# Design review: an antibody Fv against a MarR-type protein

The starting design is an antibody Fv modelled against an HTH marR-type domain-containing protein from Erysipelotrichaceae. All structures and binding effects here are computed, not measured, and may be mistaken.

Target: MQKNIGRLVSIVYRKRQSIINSLFQEENLPNAEVSILLHLYGNDGLSQEKLTKYLSIDKAAIARSISSLETKGYLRRVKNPKDKREYQIHLTKLGMDSEVLVKGKLDRLNESLLDGVSQKDIDIAYDVLTNIVNNLGIKLQEERK

Starting design: VH: QVQLVQSGAEVKKPGSSVKVSCKASGGSFRSYGFSWVRQAPGQGLEWMGSIYPIIGKTNYAQKFQGRVTITADESTSTAYMELSSLRSEDTAVYYCARVTPDELDHWGQGTLVTVSS VL: DIQMTQSPSSVSASVGDRVTITCRASQGISHYFNWYQQKPGKAPKLLIYAASNLQSGVPSRFSGSGSGTDFTLTISSLQPEDFATYYCQQTLGPDTFGQGTKVEIK

Predicted structure:
């Protein structure tokens, strides 16, 4: 009988989400908003439609999170000059400047989650999760470091 | 309504330092960025640096790197700019401005700093 | 650093004239671009943000256009209170201003 990884993935996701909400309380950035910022670092100007596709999240939830980030001054919606019905999502200076802090906190969280795990096992786990994502028909967007 | 009130004019000797204050009212101090922009007599605007208190990030123009220090005190809602090793060419009006989100939408009244040789 | 070049350096114009000021960035800056007005002895005042958006309280005779490298401020019908110096600013990189354009009465 094969091991069922679905339960473990769900537990990791829910708990990590809760931890991120606490971790970014001072910056007023809940997990959904952190996820949007992460995708915009190095991919400035993505449409709201592309963000919805990349994050595999409901359109209304993305719209609310983008509106919240805009109110907080991390990003700005700019009409596409070639299609005025579409908005492009651009980081502000605050948004761009937050990258080091955001990635730094997430890197430290990642190190904590992987405590006691060998580099070999980390590499194997990464490859396995990548294959699962590909089997779901999702293209991973490369993050800048 | 947002107001930015700066400290008064100063006369300084070459080689000394000046510290200009900018007290913000009418909003959440932590929620805004603050930029410092100077203007020498008869000259244009020159950005010196900015601070974003919510993330604790400070940026400096390359020209002023090493001579300028920008800080913020949330308890007094005051931003500061200190310029060291003053020269006669540092004679200028120094403005603070609120950054919202990238534009400078509210400006202080300016602080004249005169460096007399 | 990204350099901003304004043209012209000065304009002599009459009330009612259409005035056009241009600003060119040394590289593409998308819409990370603002216009400011400054009168003698006063702090600058924001006119246009994100290339084309009119700041609250600014008269509709002011408009901004452009993206990428070339930007234009237009005053459709110059008024007496519009005689001032105008500055562009980019905010994509470390902030830089254009050198200014002085609009004078003819």
């Amino acid at each position: 009988m094969q091991k069922n990884i679905g339960r473990l993935v769900s537990i990791v996701y829910r708990k990590r989400q809760s931890i991120i909400n606490s971790l970014f309380q001072e910056e007023n950035l809940p997990n959904a908003e952190v996820s949007i910022l992460l995708h915009l670092y190095g991919n400035d100007g993505l449409s709201q439609e592309k963000l919805t596709k990349y994050l595999s999240i409901d359109k209304a939830a993305i719209a609310r999170s983008i509106s919240s980030l805009e109110t907080k001054g991390y990003l700005r919606r700019v009409k596409n000059p070639k299609d005025k019905r579409e908005y492009q999502i651009h980081l502000t200076k605050l948004g761009m400047d937050s990258e080091v802090l955001v990635k730094g906190k997430l890197d430290r969280l990642n190190e904590s989650l992987l405590d006691g795990v060998s580099q070999k096992d980390i590499d194997i786990a990464y490859d396995v999760l990548t294959n699962i994502v590909n089997n779901l028909g999702i293209k991973l967007q490369e993050e800048r470091k | 309504q947002v107001q930015l009130v700066q400290s008064g004019a100063e006369v300084k000797k070459p080689g000394s330092s000046v510290k200009v204050s900018c007290k913000a009212s009418g909003g959440s101090f932590r929620s805004y960025g603050f930029s410092w922009v100077r203007q020498a007599p008869g000259q244009g605007l020159e950005w010196m640096g900015s601070i974003y208190p919510i993330i604790g990030k400070t940026n400096y123009a390359q020209k002023f790197q090493g001579r300028v220090t920008i800080t913020a005190d949330e308890s007094t809602s005051t931003a500061y700019m200190e310029l060291s090793s003053l020269r006669s060419e540092d004679t200028a009006v120094y403005y603070c401005a609120r950054v919202t989100p990238d534009e400078l939408d509210h400006w202080g009244q300016g602080t004249l700093v005169t460096v007399s040789s | 650093d990204i350099q901003m070049t304004q043209s012209p350096s000065s304009v002599s114009a009459s009330v009612g004239d259409r005035v056009t000021i241009t600003c060119r960035a040394s590289q593409g800056i998308s819409h990370y671009f603002n216009w400011y007005q400054q009168k003698p002895g006063k702090a600058p005042k924001l006119l246009i943000y994100a290339a084309s958006n009119l700041q609250s309280g600014v008269p509709s005779r002011f408009s901004g256009s452009g993206s990428g490298t070339d930007f234009t401020l237009t005053i459709s019908s110059l008024q007496p209170e519009d005689f001032a110096t105008y500055y562009c600013q980019q905010t994509l990189g470390p902030d830089t201003f254009g050198q200014g354009t002085k609009v004078e009465i003819k």

Numbering runs sequentially along each chain. In VH, CDR-H1 reaches target E26, CDR-H2 covers the helix bearing target L94 and D97, and CDR-H3 lies over target G73, R76 and T92. In VL, CDR-L1 meets target D44, V78, H90 and L91, Y49 and A50 rest against target R76, and CDR-L3 gathers around target K93. This design is the first lead.

## VH N59K and VL D95R

In summary, this pair is a large predicted setback. In the lead, VH N59 hydrogen-bonds to target D97, and VL D95 forms a salt bridge with target K93. The mutant has no reliable placement. Arginine could repel that lysine, but either substitution may be responsible.

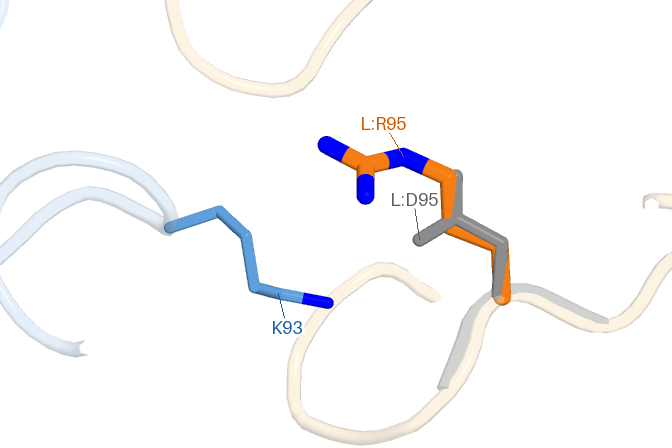
VL D95R overlaid on the lead's pose near target K93, with the old side chain gray, the new one orange and target residues blue. Here and below, any dashes link polar atoms that lie close in one sampled model; some don't hold up in repeat predictions, and the text doesn't count them.

## VL Y49I

Modelled with the target, VL Y49I appears to bind much more weakly. This framework tyrosine lies against target R76, and with isoleucine the complex is uncertain. An aromatic face suits arginine's flat charged group, which may matter in this design.

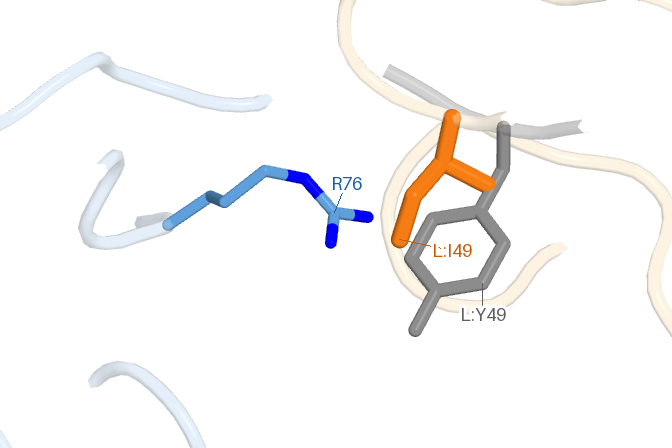
VL Y49I beside target R76.

## VH I54L and VL G93R

This mutant shows far poorer predicted binding. VH I54 nestles against target E27 and L94, while the backbone of VL G93 hydrogen-bonds to target K93. No dependable pose emerges. Leucine changes the branching, and arginine adds bulk and charge near a lysine; their effects cannot be separated.

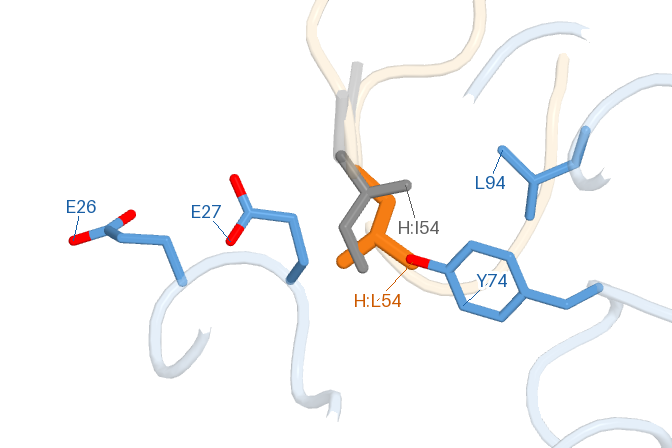
VH I54L among target E26, E27, Y74 and L94.

## VH F34I and VH E103D

The computed call on this pair is much worse. VH F34 has no steady target contact, whereas VH E103 pairs with target R76. The mutant's position is unresolved. Aspartate may be too short for the bridge, or losing phenylalanine may unsettle CDR-H1.

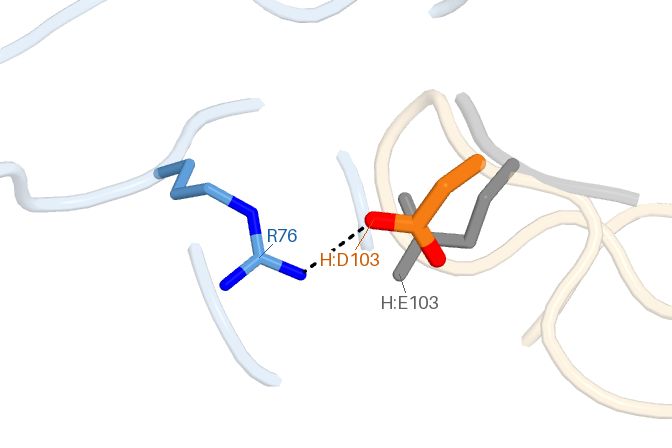
VH E103D beside target R76.

## VL Y32R and VL Y49I

Benchmarked against the current lead, this mutant ranks higher for predicted binding, and both substitutions carry forward. VL R32 turns tyrosine's hydrogen bond with target D44 into a salt bridge and keeps the bond to the target L91 backbone. VL I49 only grazes target R76, VL A50 loses contact with it, and VH D102 gains packing against target K93.

Because VL Y49I alone fares badly, the arginine makes the difference in this background, plausibly by matching the charge of target D44.

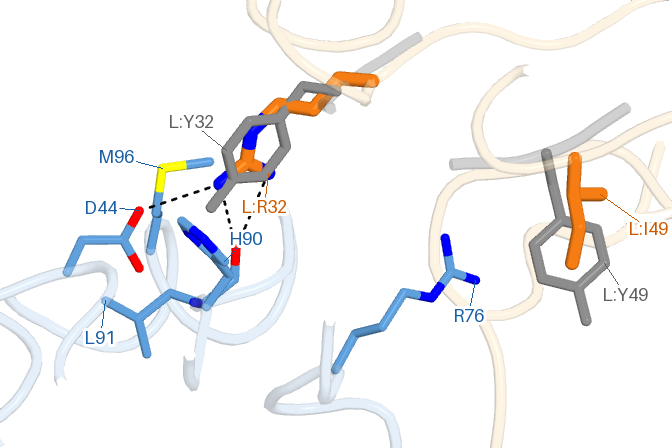
VL Y32R and Y49I with target D44, R76, H90, L91 and M96.

## VH I54R and VL T91E

Overall, this pair is a severe modelled setback. In the current lead, VH I54 contacts target E27 and L94, and VL T91 just brushes target K93. Both new charges look complementary to a neighbor, yet the mutant cannot be placed with confidence. Lost hydrophobic packing is one possible cause.

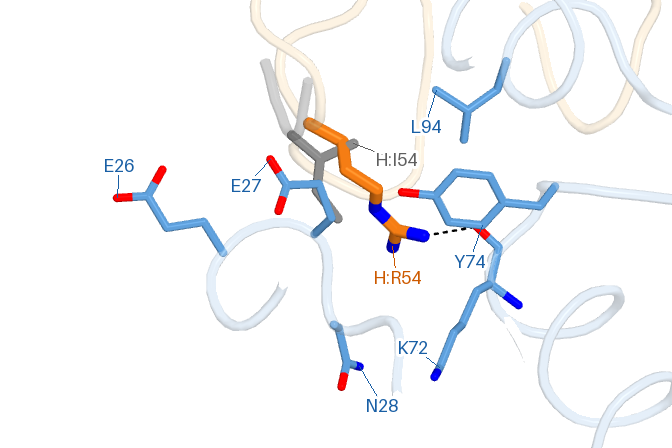
VH I54R near target E26, E27, Y74 and L94.

## VH V99D and VH P101H

Modelled in complex, this mutant seems about as good a binder as the current lead, which stays. VH position 99 makes no steady contact either way. VH P101 sits against target G73, R76 and T92; histidine keeps G73 and T92, drops R76 and hydrogen-bonds to the target E70 backbone. The gain and loss may cancel.

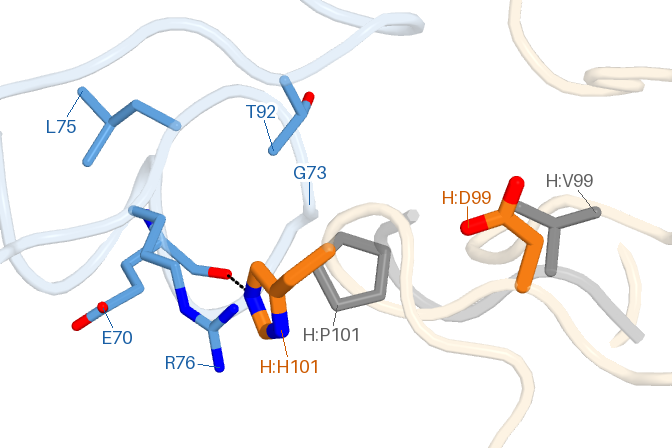
VH P101H and V99D with target E70, G73, R76 and T92.

## VH I55P and VH N59G

This mutant shows sharply poorer computed binding, with no trustworthy pose. VH I55 covers target L94, D97 and S98, and VH N59 hydrogen-bonds to target D97. Proline constrains the backbone and glycine removes the bonding side chain, so either could loosen CDR-H2.

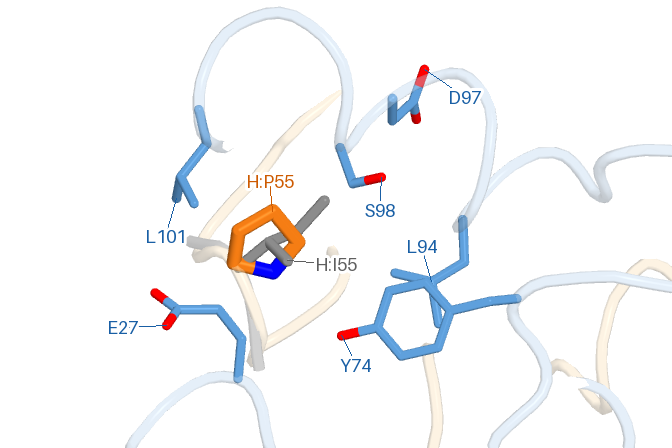
VH I55P overlaid on the lead's pose near target L94, D97 and S98.

## VH R30H and VL D95Q

The predicted call here is far worse. VH R30 binds target E26 through a salt bridge and a backbone hydrogen bond, while VL D95 pairs with target K93. The mutant's docking is uncertain, perhaps because glutamine and a mostly neutral histidine sustain neither charge pair.

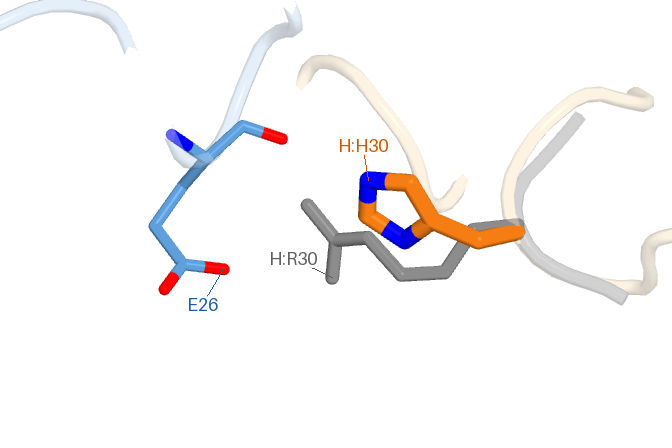
VH R30H overlaid on the lead's pose near target E26.

## VH E103K

Against the current lead, VH E103K ranks far lower for modelled binding. Glutamate's bridge to target R76 is forfeited, and no credible pose remains. Lysine probably replaces attraction with repulsion, and here no second substitution shares the blame.

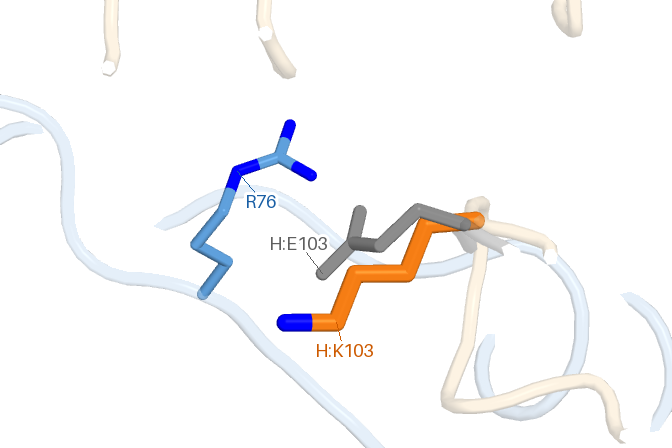
VH E103K beside target R76.

## VL D95A

VL D95A amounts to a major predicted setback. Alanine removes the carboxylate that pairs with target K93, and the complex becomes ill-defined. Since it adds neither bulk nor charge, the salt bridge itself seems important, consistent with the arginine and glutamine mutants.

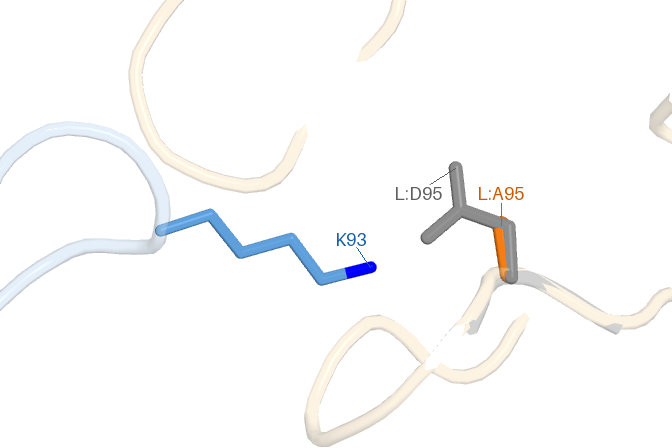
VL D95A overlaid on the lead's pose near target K93.

## VH P101A

Modelled with the target, VH P101A is seemingly a stronger binder, and it becomes the current lead. Proline's packing against target G73, R76 and T92 gives way to a backbone hydrogen bond with R76. Alanine has the amide hydrogen that proline lacks, and more freedom to orient, either of which could enable that bond.

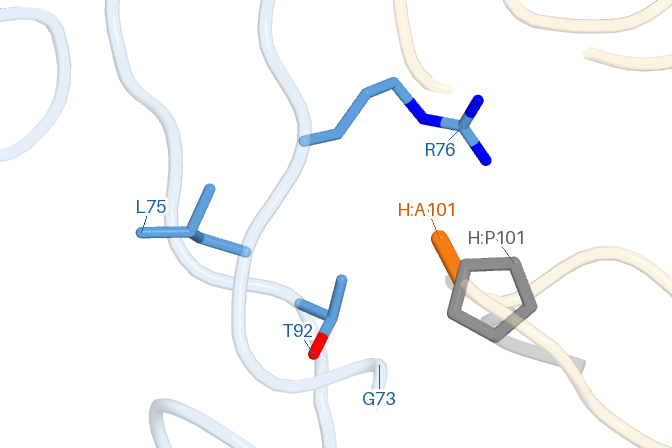
VH P101A with target G73, L75, R76 and T92.

## VH R30Y and VH E103Q

This pair shows much poorer predicted binding and leaves the pose in doubt. It neutralizes VH R30, the partner of target E26, and VH E103, the partner of target R76. Polar groups may be inadequate stand-ins for these charges, though neither substitution is isolated.

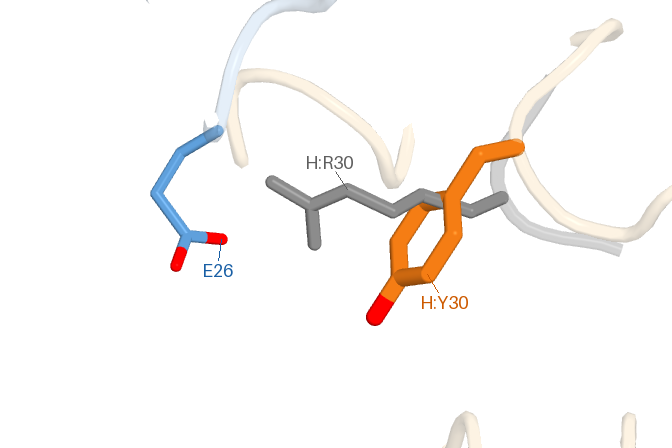
VH R30Y overlaid on the lead's pose near target E26.

## VH A101K and VL L92G

The computed call on this pair is better, and both enter the current lead. VH K101 keeps alanine's backbone bond to target R76, lies along target E70, G73, R76 and T92, and forms a salt bridge with E70. These gains plausibly outweigh its like charge near R76.

VL L92 only skims target K93, and glycine makes no steady contact. VL A50 regains target R76, while VH K57 loses its bridge to target D97 and VL T91 its backbone bond to target K93. Neither substitution can take sole credit.

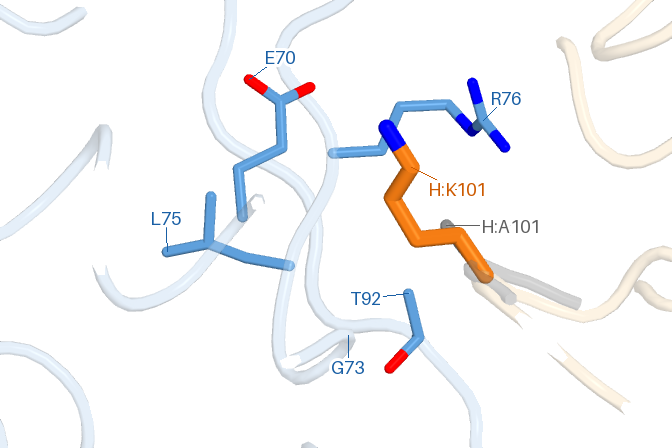
VH A101K with target E70, G73, R76 and T92.

## VH N59K and VL T91W

Benchmarked against the current lead, this mutant ranks far lower for expected binding and has no settled pose. VH N59 hydrogen-bonds to target D97, and VL T91 lightly touches target K93. Tryptophan may crowd the site. VH N59K has now appeared in two unfavorable pairs, but never alone.

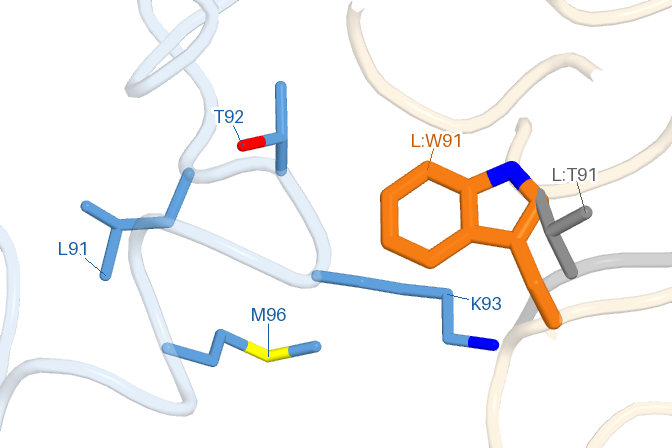
VL T91W near target L91, T92, K93 and M96.

## VH K101Y

In sum, VH K101Y is a predicted setback. Tyrosine covers the same target residues as lysine but loses the salt bridge to target E70 and the backbone bond to target R76. VH Y52 and VL T91 gain contacts with target K93, while VL A50 leaves target R76. The polar bonds seem to matter more than coverage alone.

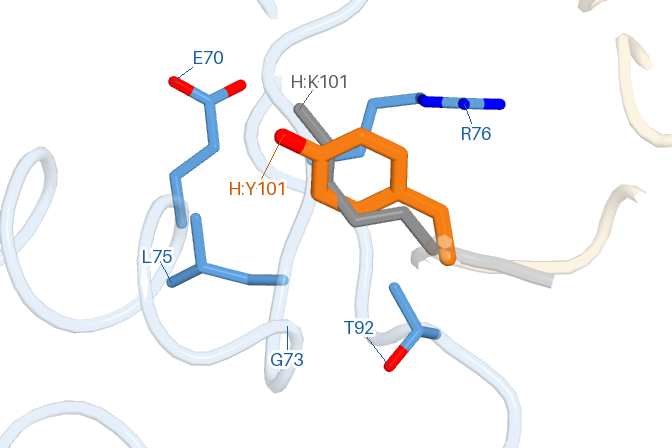
VH K101Y with target E70, G73, R76 and T92.

## VH R30P and VH I55R

Modelled in complex, this mutant appears a far weaker binder, without a convincing placement. Proline removes the VH R30 bonds to target E26. Arginine replaces the compact VH I55 against target L94, D97 and S98, where it may fit poorly despite the nearby acid. Either could explain the result.

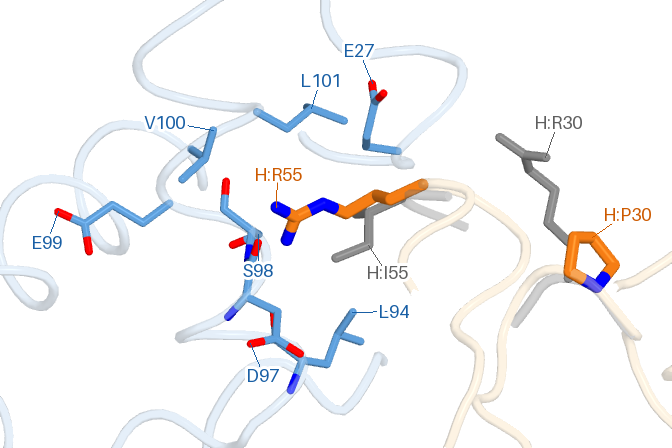
VH I55R and R30P overlaid on the lead's pose near target E27, L94, D97 and S98.

## The resulting design and the target's preferences

The best design carries VH P101K with VL Y32R, Y49I and L92G. Its predicted binding is far better than the starting design's, and its interface is confidently modelled.

Final design: VH: QVQLVQSGAEVKKPGSSVKVSCKASGGSFRSYGFSWVRQAPGQGLEWMGSIYPIIGKTNYAQKFQGRVTITADESTSTAYMELSSLRSEDTAVYYCARVTKDELDHWGQGTLVTVSS VL: DIQMTQSPSSVSASVGDRVTITCRASQGISHRFNWYQQKPGKAPKLLIIAASNLQSGVPSRFSGSGSGTDFTLTISSLQPEDFATYYCQQTGGPDTFGQGTKVEIK

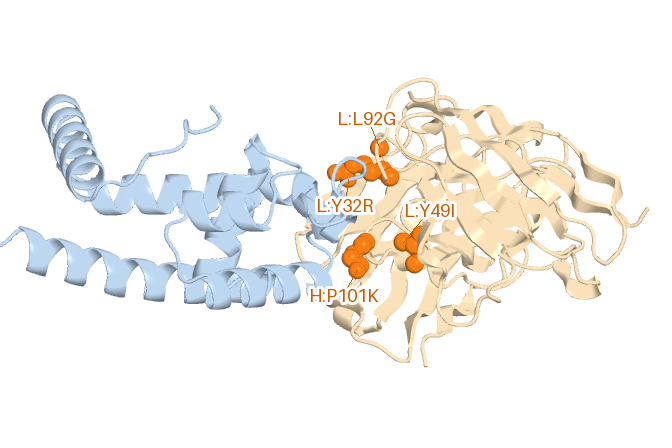
The whole final complex, with the target pale blue, the binder pale orange and side chains that differ from the start as orange spheres.

The predictions favor matched charges at specific positions. Single substitutions support glutamate at VH 103 for target R76 and aspartate at VL 95 for target K93. They also favor arginine at VL 32 for target D44, tested only alongside VL I49. At VH 101, they favor a backbone able to bond to target R76, with lysine reaching target E70 preferred over tyrosine.

Evidence from paired substitutions is less direct, but it supports keeping VH R30 for target E26, VH I54 and I55 over target L94, VH N59 for target D97, and small residues at VL 91 and 93 beside target K93.

The models argue against neutralizing or reversing the acids that hold target R76 and K93, and against VL Y49I without VL R32. They also caution against trading the CDR-H2 isoleucines for arginine merely because a target acid lies nearby.